Client: The target is a clan AA aspartic protease from Planctomycetia.

Target sequence: MIRGIVTSSEGIVQLSVFGKRGQQETVEAIVDTGYDGYLTLPPTMIRELELRWISFGDATLADGSEIEFDVHEGEVLWDRRRVLISIDSSDSTPLVGMQLLEGFELTMQVRQNGPVLIKRMKPPSKKPRRRR

Starting minibinder: RFRLEREEERRAYLPAFEAIADNGTNEELRELLRAMREAHGMPLDDGAHRFVSALALGDEPSPEDRAAFIAVMRERIAEVRRELAQ

Modelled complex:
């Protein structure tokens, strides 16, 4: 389970990001269900972690404008597991997107200091029924 | 931003790719990479990755990393030219 907090009308979580040579940074990120990627990081952190460039990215914003960005790769600690993900370069505050949330239930009580809970969804249960 | 939609268009753009690889600015070289990956694919070695990474971060790439990127691009252009000549 990942836990965070609502502050200033934003759901905030922390995660560790690992660099190419095992460097580690703790990142505060906004949970953003409107972002369809995994994680955004600022170029300064991408440089410090030495994250490998892998591709170009393009996105269409809500106002119809298009942006271009660079895509890197890195490992994160997500729900106690190391996961290799793509990381989009952005000067803004880090975002956690729908690809990291895939397979999780997101719950937020949207109030100052309200909890953010990100809980792995269980597969359909196959518990044996008790026989009598 | 270039898109290459048809095979004959892809063949027609190879001389332009060579001119950019020979004389392009860092930004033109980055856009050449985008076009080559879309049209033909292009793997990068470590030096070529360092060039692209530097530009992605707003840094000035070293002359060595720029030269490594150009070498990889020239090899890829030559390979594509041979493939299209068949």
């Amino acid at each position: 389970m990942i836990r965070g907090i609502v502050t200033s009308s934003e759901g905030i979580v922390q995660l560790s990001v690992f660099g190419k040579r095992g460097q580690q940074e703790t990142v505060e990120a906004i949970v953003d269900t409107g972002y369809d990627g995994y994680l955004t990081l600022p170029p300064t952190m991408i440089r410090e972690l030495e994250l490998r460039w892998i591709s170009f990215g393009d996105a269409t914003l809500a106002d119809g404008s298009e942006i271009e960005f660079d895509v890197h790769e890195g490992e994160v600690l997500w729900d106690r597991r190391r996961v290799l993900i793509s990381i989009d370069s952005s000067d803004s505050t880090p975002l956690v997107g729908m690809q990291l949330l895939e397979g999780f239930e997101l719950t937020m009580q949207v109030r100052q200091n309200g909890p953010v809970l990100i809980k792995r969804m269980k597969p359909p249960s196959k518990k044996p029924r008790r026989r009598r | 931003r270039f898109r290459l939609e048809r095979e004959e268009e892809r063949r027609a753009y190879l001389p332009a790719f060579e001119a950019i690889a020979d004389n392009g600015t860092n930004e033109e070289l980055r856009e050449l990479l985008r076009a080559m990956r879309e049209a033909h694919g292009m793997p990068l070695d470590d030096g070529a990755h360092r060039f692209v990474s530097a530009l992605a971060l707003g840094d000035e790439p070293s002359p060595e990393d720029r030269a490594a990127f150009i070498a990889v691009m020239r090899e890829r252009i030559a390979e594509v030219r041979r493939e299209l000549a068949q």

Consultant: All structures and binding outcomes here are computed predictions, and none has been tested by experiment.

Client: The first step changes the binder with L33Q and L57I. What happens?

Consultant: The pair is predicted to bind far worse. In the starting design, L33 in helix 2 rests on target W53 and F56. L57 in helix 3 nestles against target P43, I46 and R47, and its backbone hydrogen-bonds to R47. Glutamine adds polarity and isoleucine branches nearer the backbone, but the variant has no reliable placement, and neither change can be singled out. The start remains the incumbent, the best design so far.

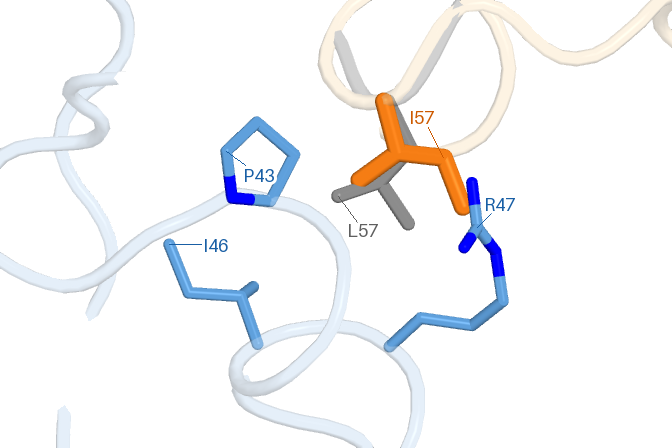
L57I laid onto the earlier pose near target P43, I46 and R47, with the old side chain gray, the new one orange and target residues blue. The close-ups each come from a single predicted structure, whose polar contacts are dashed; a bond that most other predictions lack is treated as absent in the text.

Client: What about R30I?

Consultant: Predicted binding is much worse, with no dependable pose. R30 in helix 2 lies against target F56 and forms a salt bridge with target D70. Isoleucine is greasy but short and uncharged, so arginine's reach and charge probably both matter.

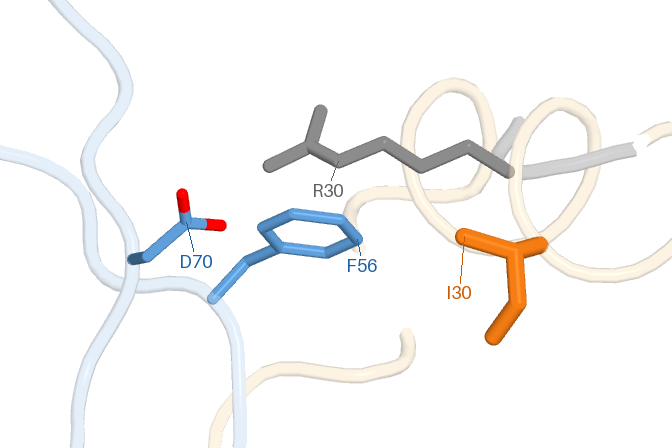
R30I beside target F56 and D70.

Client: And H49V, in helix 3?

Consultant: It is predicted to bind worse. H49 packs against target R52 and W53, hydrogen-bonding to R52 and to the backbone of W53. Valine keeps only the packing against R52, which suggests this site needs a polar group.

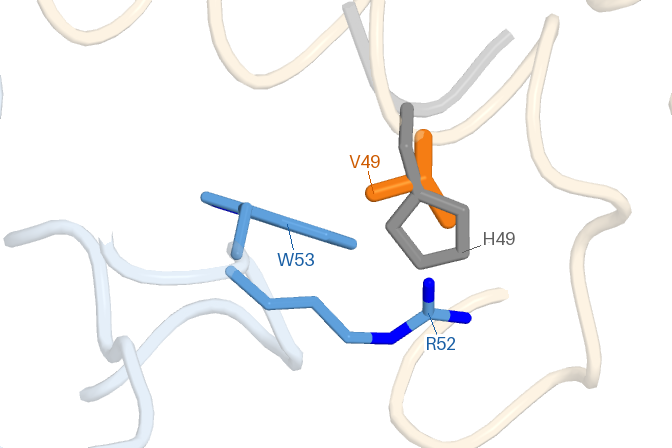
H49V next to target R52 and W53.

Client: How do A56F and L57T do together?

Consultant: They are expected to bind far worse and yield no trustworthy pose. A56 in helix 3 sits against target D70, where a ring may not fit, while threonine offers less hydrophobic surface than L57. Either could be responsible.

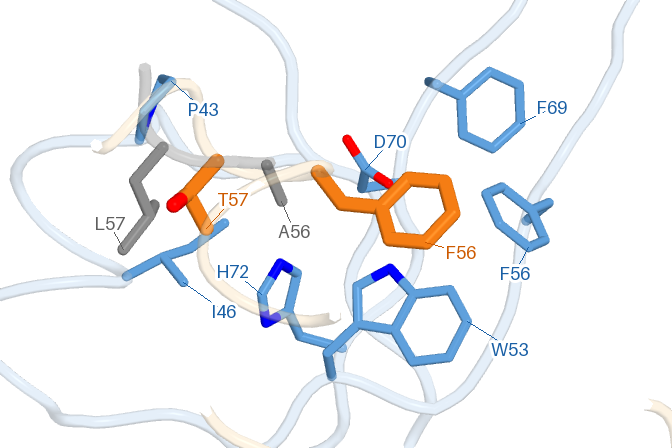
A56F and L57T laid onto the earlier pose, near target P43, I46, W53, F56 and D70.

Client: What does A56L do alone?

Consultant: This too is predicted to bind much worse, and its placement is uncertain. I infer that the helix comes close enough to target D70 to accommodate alanine's methyl group but not leucine.

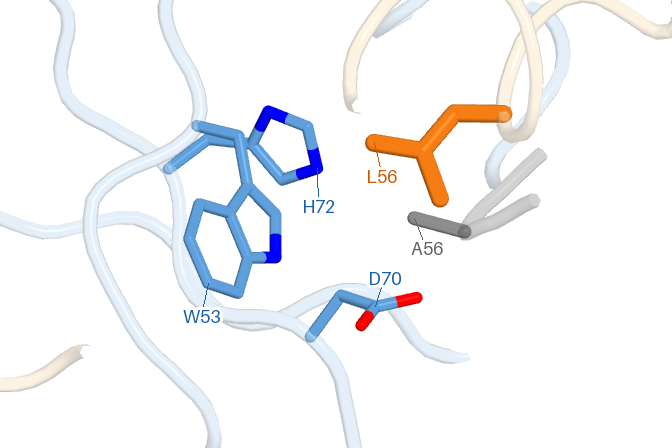
A56L among target W53, D70 and H72.

Client: Next is R37E with L57Q.

Consultant: The prediction is far worse binding, without a credible pose. R37 in helix 2 leans on target W53 and hydrogen-bonds to the backbone of target I54. Glutamate cannot donate such a bond, and glutamine brings an amide into L57's largely hydrophobic site. Their effects can't be separated.

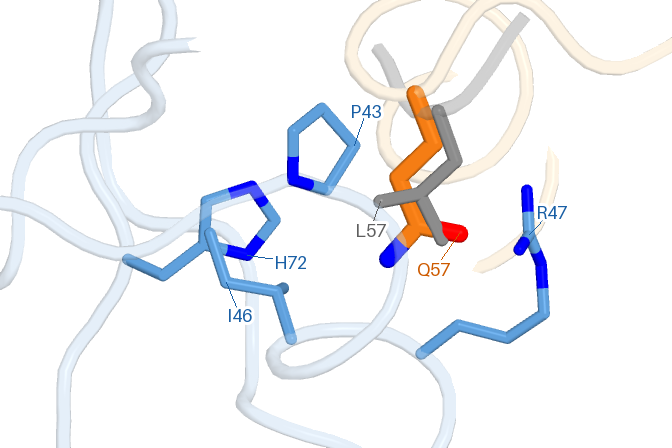
L57Q laid onto the earlier pose beside target P43, I46, R47 and H72.

Client: What comes of L57R plus D59R?

Consultant: Binding is again predicted to be far worse, and no convincing pose emerges. D59, in the loop after helix 3, forms a salt bridge with target R47. The changes remove that acid and put two positive charges near R47, so repulsion is plausible, though losing the leucine might be enough.

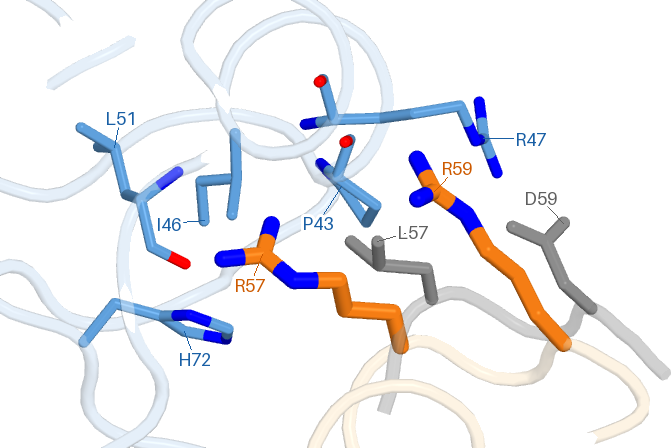
L57R and D59R laid onto the earlier pose near target P43, I46 and R47.

Client: And A56Y?

Consultant: Tyrosine is predicted to bind much worse, with no settled pose. Its hydroxyl could in principle bond to target D70, but every larger residue tried here fares badly, which points to crowding.

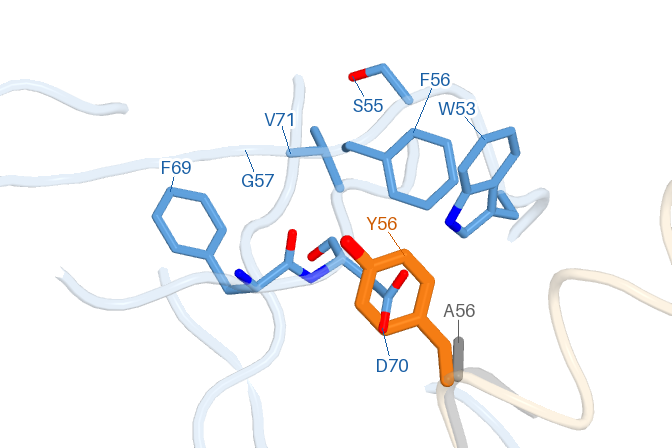
A56Y laid onto the earlier pose among target W53, F56, F69 and D70.

Client: How does L33Y compare?

Consultant: It is predicted to bind about the same. Tyrosine covers target W53 and F56 as leucine does, so a ring seems acceptable there. Elsewhere, binder R37 gains contact with F56, and binder R1 loses its salt bridge to target D58. The start is still the incumbent.

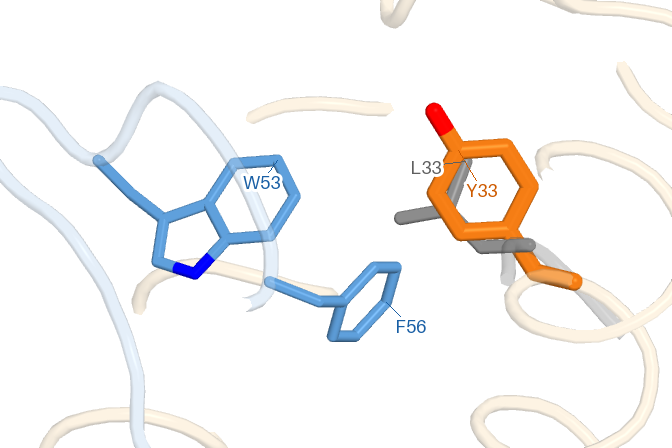
L33Y against target W53 and F56.

Client: What about H49N?

Consultant: This one is predicted to bind better and becomes the incumbent. Asparagine gives up histidine's hydrogen bond to target R52 but keeps the packing and the bond to the backbone of target W53, which valine loses. A compact amide may suit that backbone especially well.

The backbone of binder L44 also gains a hydrogen bond to target R52. Binder E31 is no longer close to the like-charged target E68, while binder R1 loses its bridge to target D58.

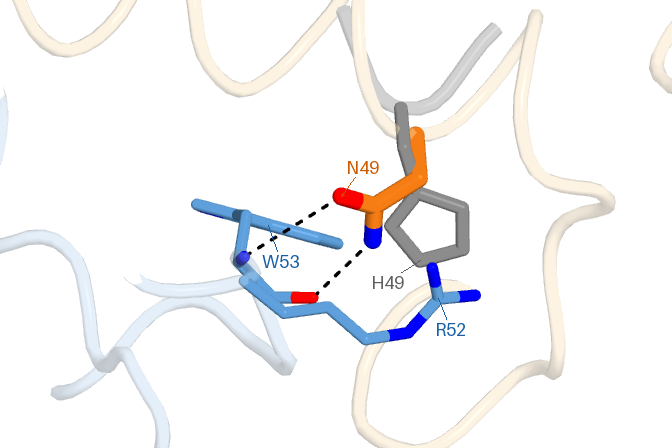
H49N beside target R52 and W53.

Client: With N49 in place, what does L33M do?

Consultant: It is predicted to bind far worse and has no reliable placement. In the incumbent, L33 rests on target F56. Since tyrosine is tolerated in the starting design, hydrophobicity alone doesn't explain this. Methionine may be too flexible, but that is a guess.

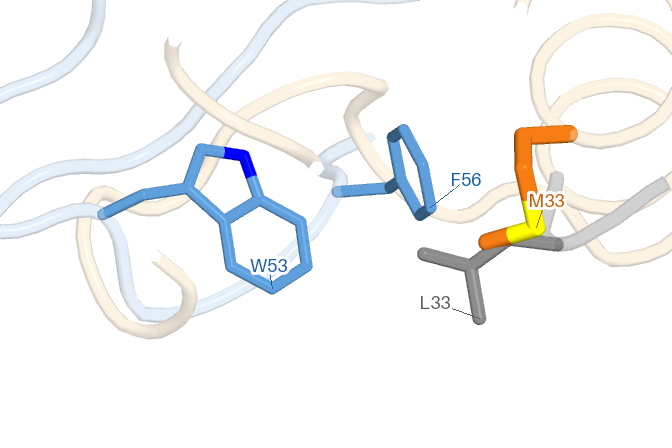
L33M laid onto the earlier pose near target W53 and F56.

Client: And P63E, in helix 4?

Consultant: Predicted binding is better, so E63 joins N49 in the incumbent. Neither proline nor glutamate makes lasting contact with the target. The only new interaction puts binder E38 near target D58, a normally unfavorable meeting of like charges, so the contacts don't explain the gain.

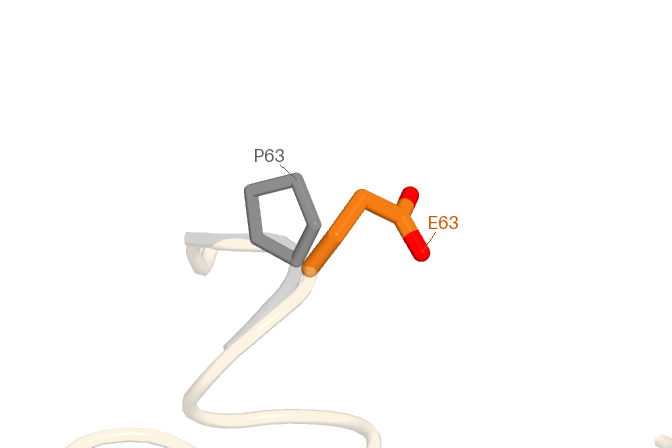
P63E, with no target residue near enough to draw.

Client: What happens with A12E, in helix 1?

Consultant: Predicted binding is essentially unchanged, and the incumbent stays. Neither residue engages the target. Binder E38 is no longer near target D58, with no evident benefit.

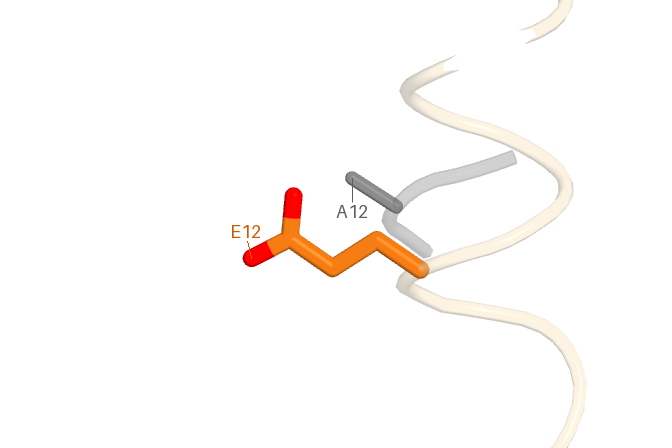
A12E, with no target residue within drawing range.

Client: How about R37F?

Consultant: It is predicted to bind about as well as the incumbent, which keeps R37. Arginine's hydrogen bond to the backbone of target I54 disappears, but the ring spreads across target W53, S55 and F56. Broader packing may make up for the lost bond.

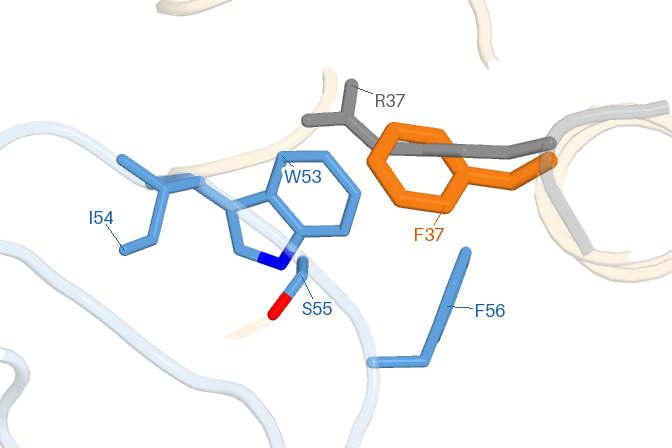
R37F along target W53, I54, S55 and F56.

Client: And L57A?

Consultant: Alanine is predicted to bind far worse. It still touches target R47, but the contacts with target P43 and I46 are gone, as is the backbone hydrogen bond to R47. Binder E38 moving out of range of target D58 doesn't rescue it. This step isolates position 57 and suggests that leucine's fit is an anchor.

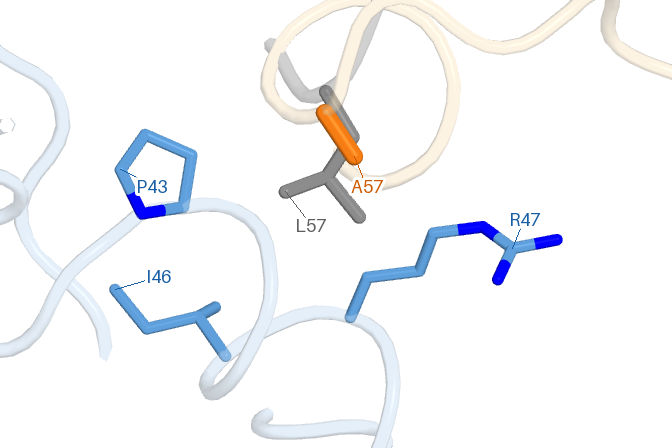
L57A facing target P43, I46 and R47.

Client: What does N49L give?

Consultant: Much worse predicted binding, and no dependable pose. N49 lies against target R52 and hydrogen-bonds to the backbone of target W53. Leucine is similar in size but, like valine, has no polar group, which supports the idea that this bond matters.

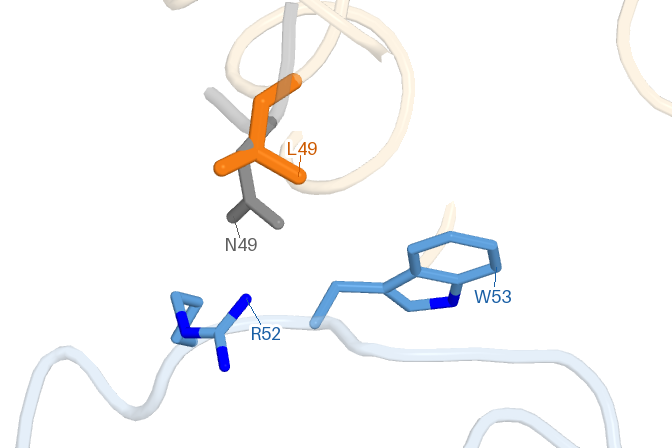
N49L beside target R52 and W53.

Client: And R6T with V52A?

Consultant: Together they are predicted to bind better, and both enter the incumbent. Binder position 6, in a loop, makes no persistent target contact either way. Binder position 52, in helix 3, touches target W53 as valine or alanine, and binder E38 is no longer near target D58. Alanine favors helices and may let this one settle closer, but neither change is tried alone, so the credit stays with the pair.

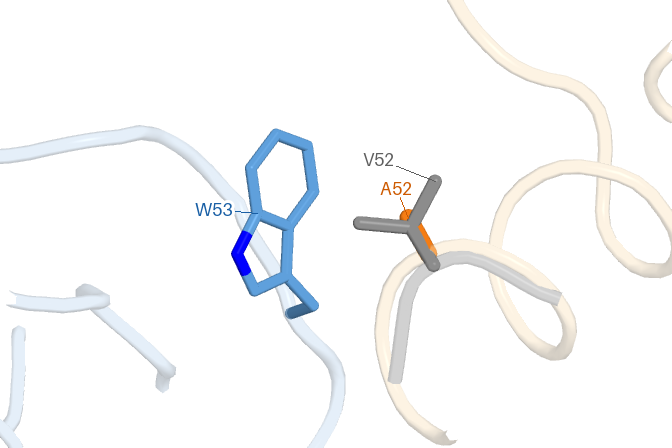
V52A against target W53.

Client: Which design is best overall?

Consultant: The one carrying R6T, H49N, V52A and P63E. It is predicted to bind far better than the start, and its modelled interface is well defined.

Its sequence: RFRLETEEERRAYLPAFEAIADNGTNEELRELLRAMREAHGMPLDDGANRFASALALGDEPSEEDRAAFIAVMRERIAEVRRELAQ

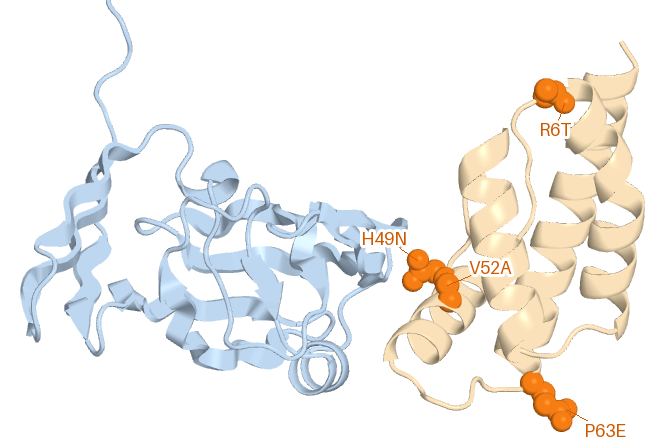
The whole final complex, with the target pale blue, the binder pale orange and side chains that differ from the start as orange spheres.

Client: So what does this target want from a binder?

Consultant: The predictions favor covering target W53 and F56, with polar contacts around them. Binder L33 and R37 lie on both rings, while L44 and A52 touch W53. Tyrosine at 33 and phenylalanine at 37 are tolerated without gain, but methionine at 33 is disfavored. Binder position 49 does best with asparagine, bonded to the backbone of target W53, and poorly with valine or leucine.

They also favor leucine at binder position 57, against target P43, I46 and R47, and alanine at 56, where larger residues appear to crowd target D70. Trimming 57 to alanine is costly in the models, and every pair that replaces this leucine also fares badly.

Opposite charges complete the modelled interface: binder R30 with target D70, binder R34 with target E68, binder D46 with target R52, and binder D59 with target R47. Of those binder residues, only R30 is changed alone, and the predictions strongly favor its long, positive side chain over isoleucine.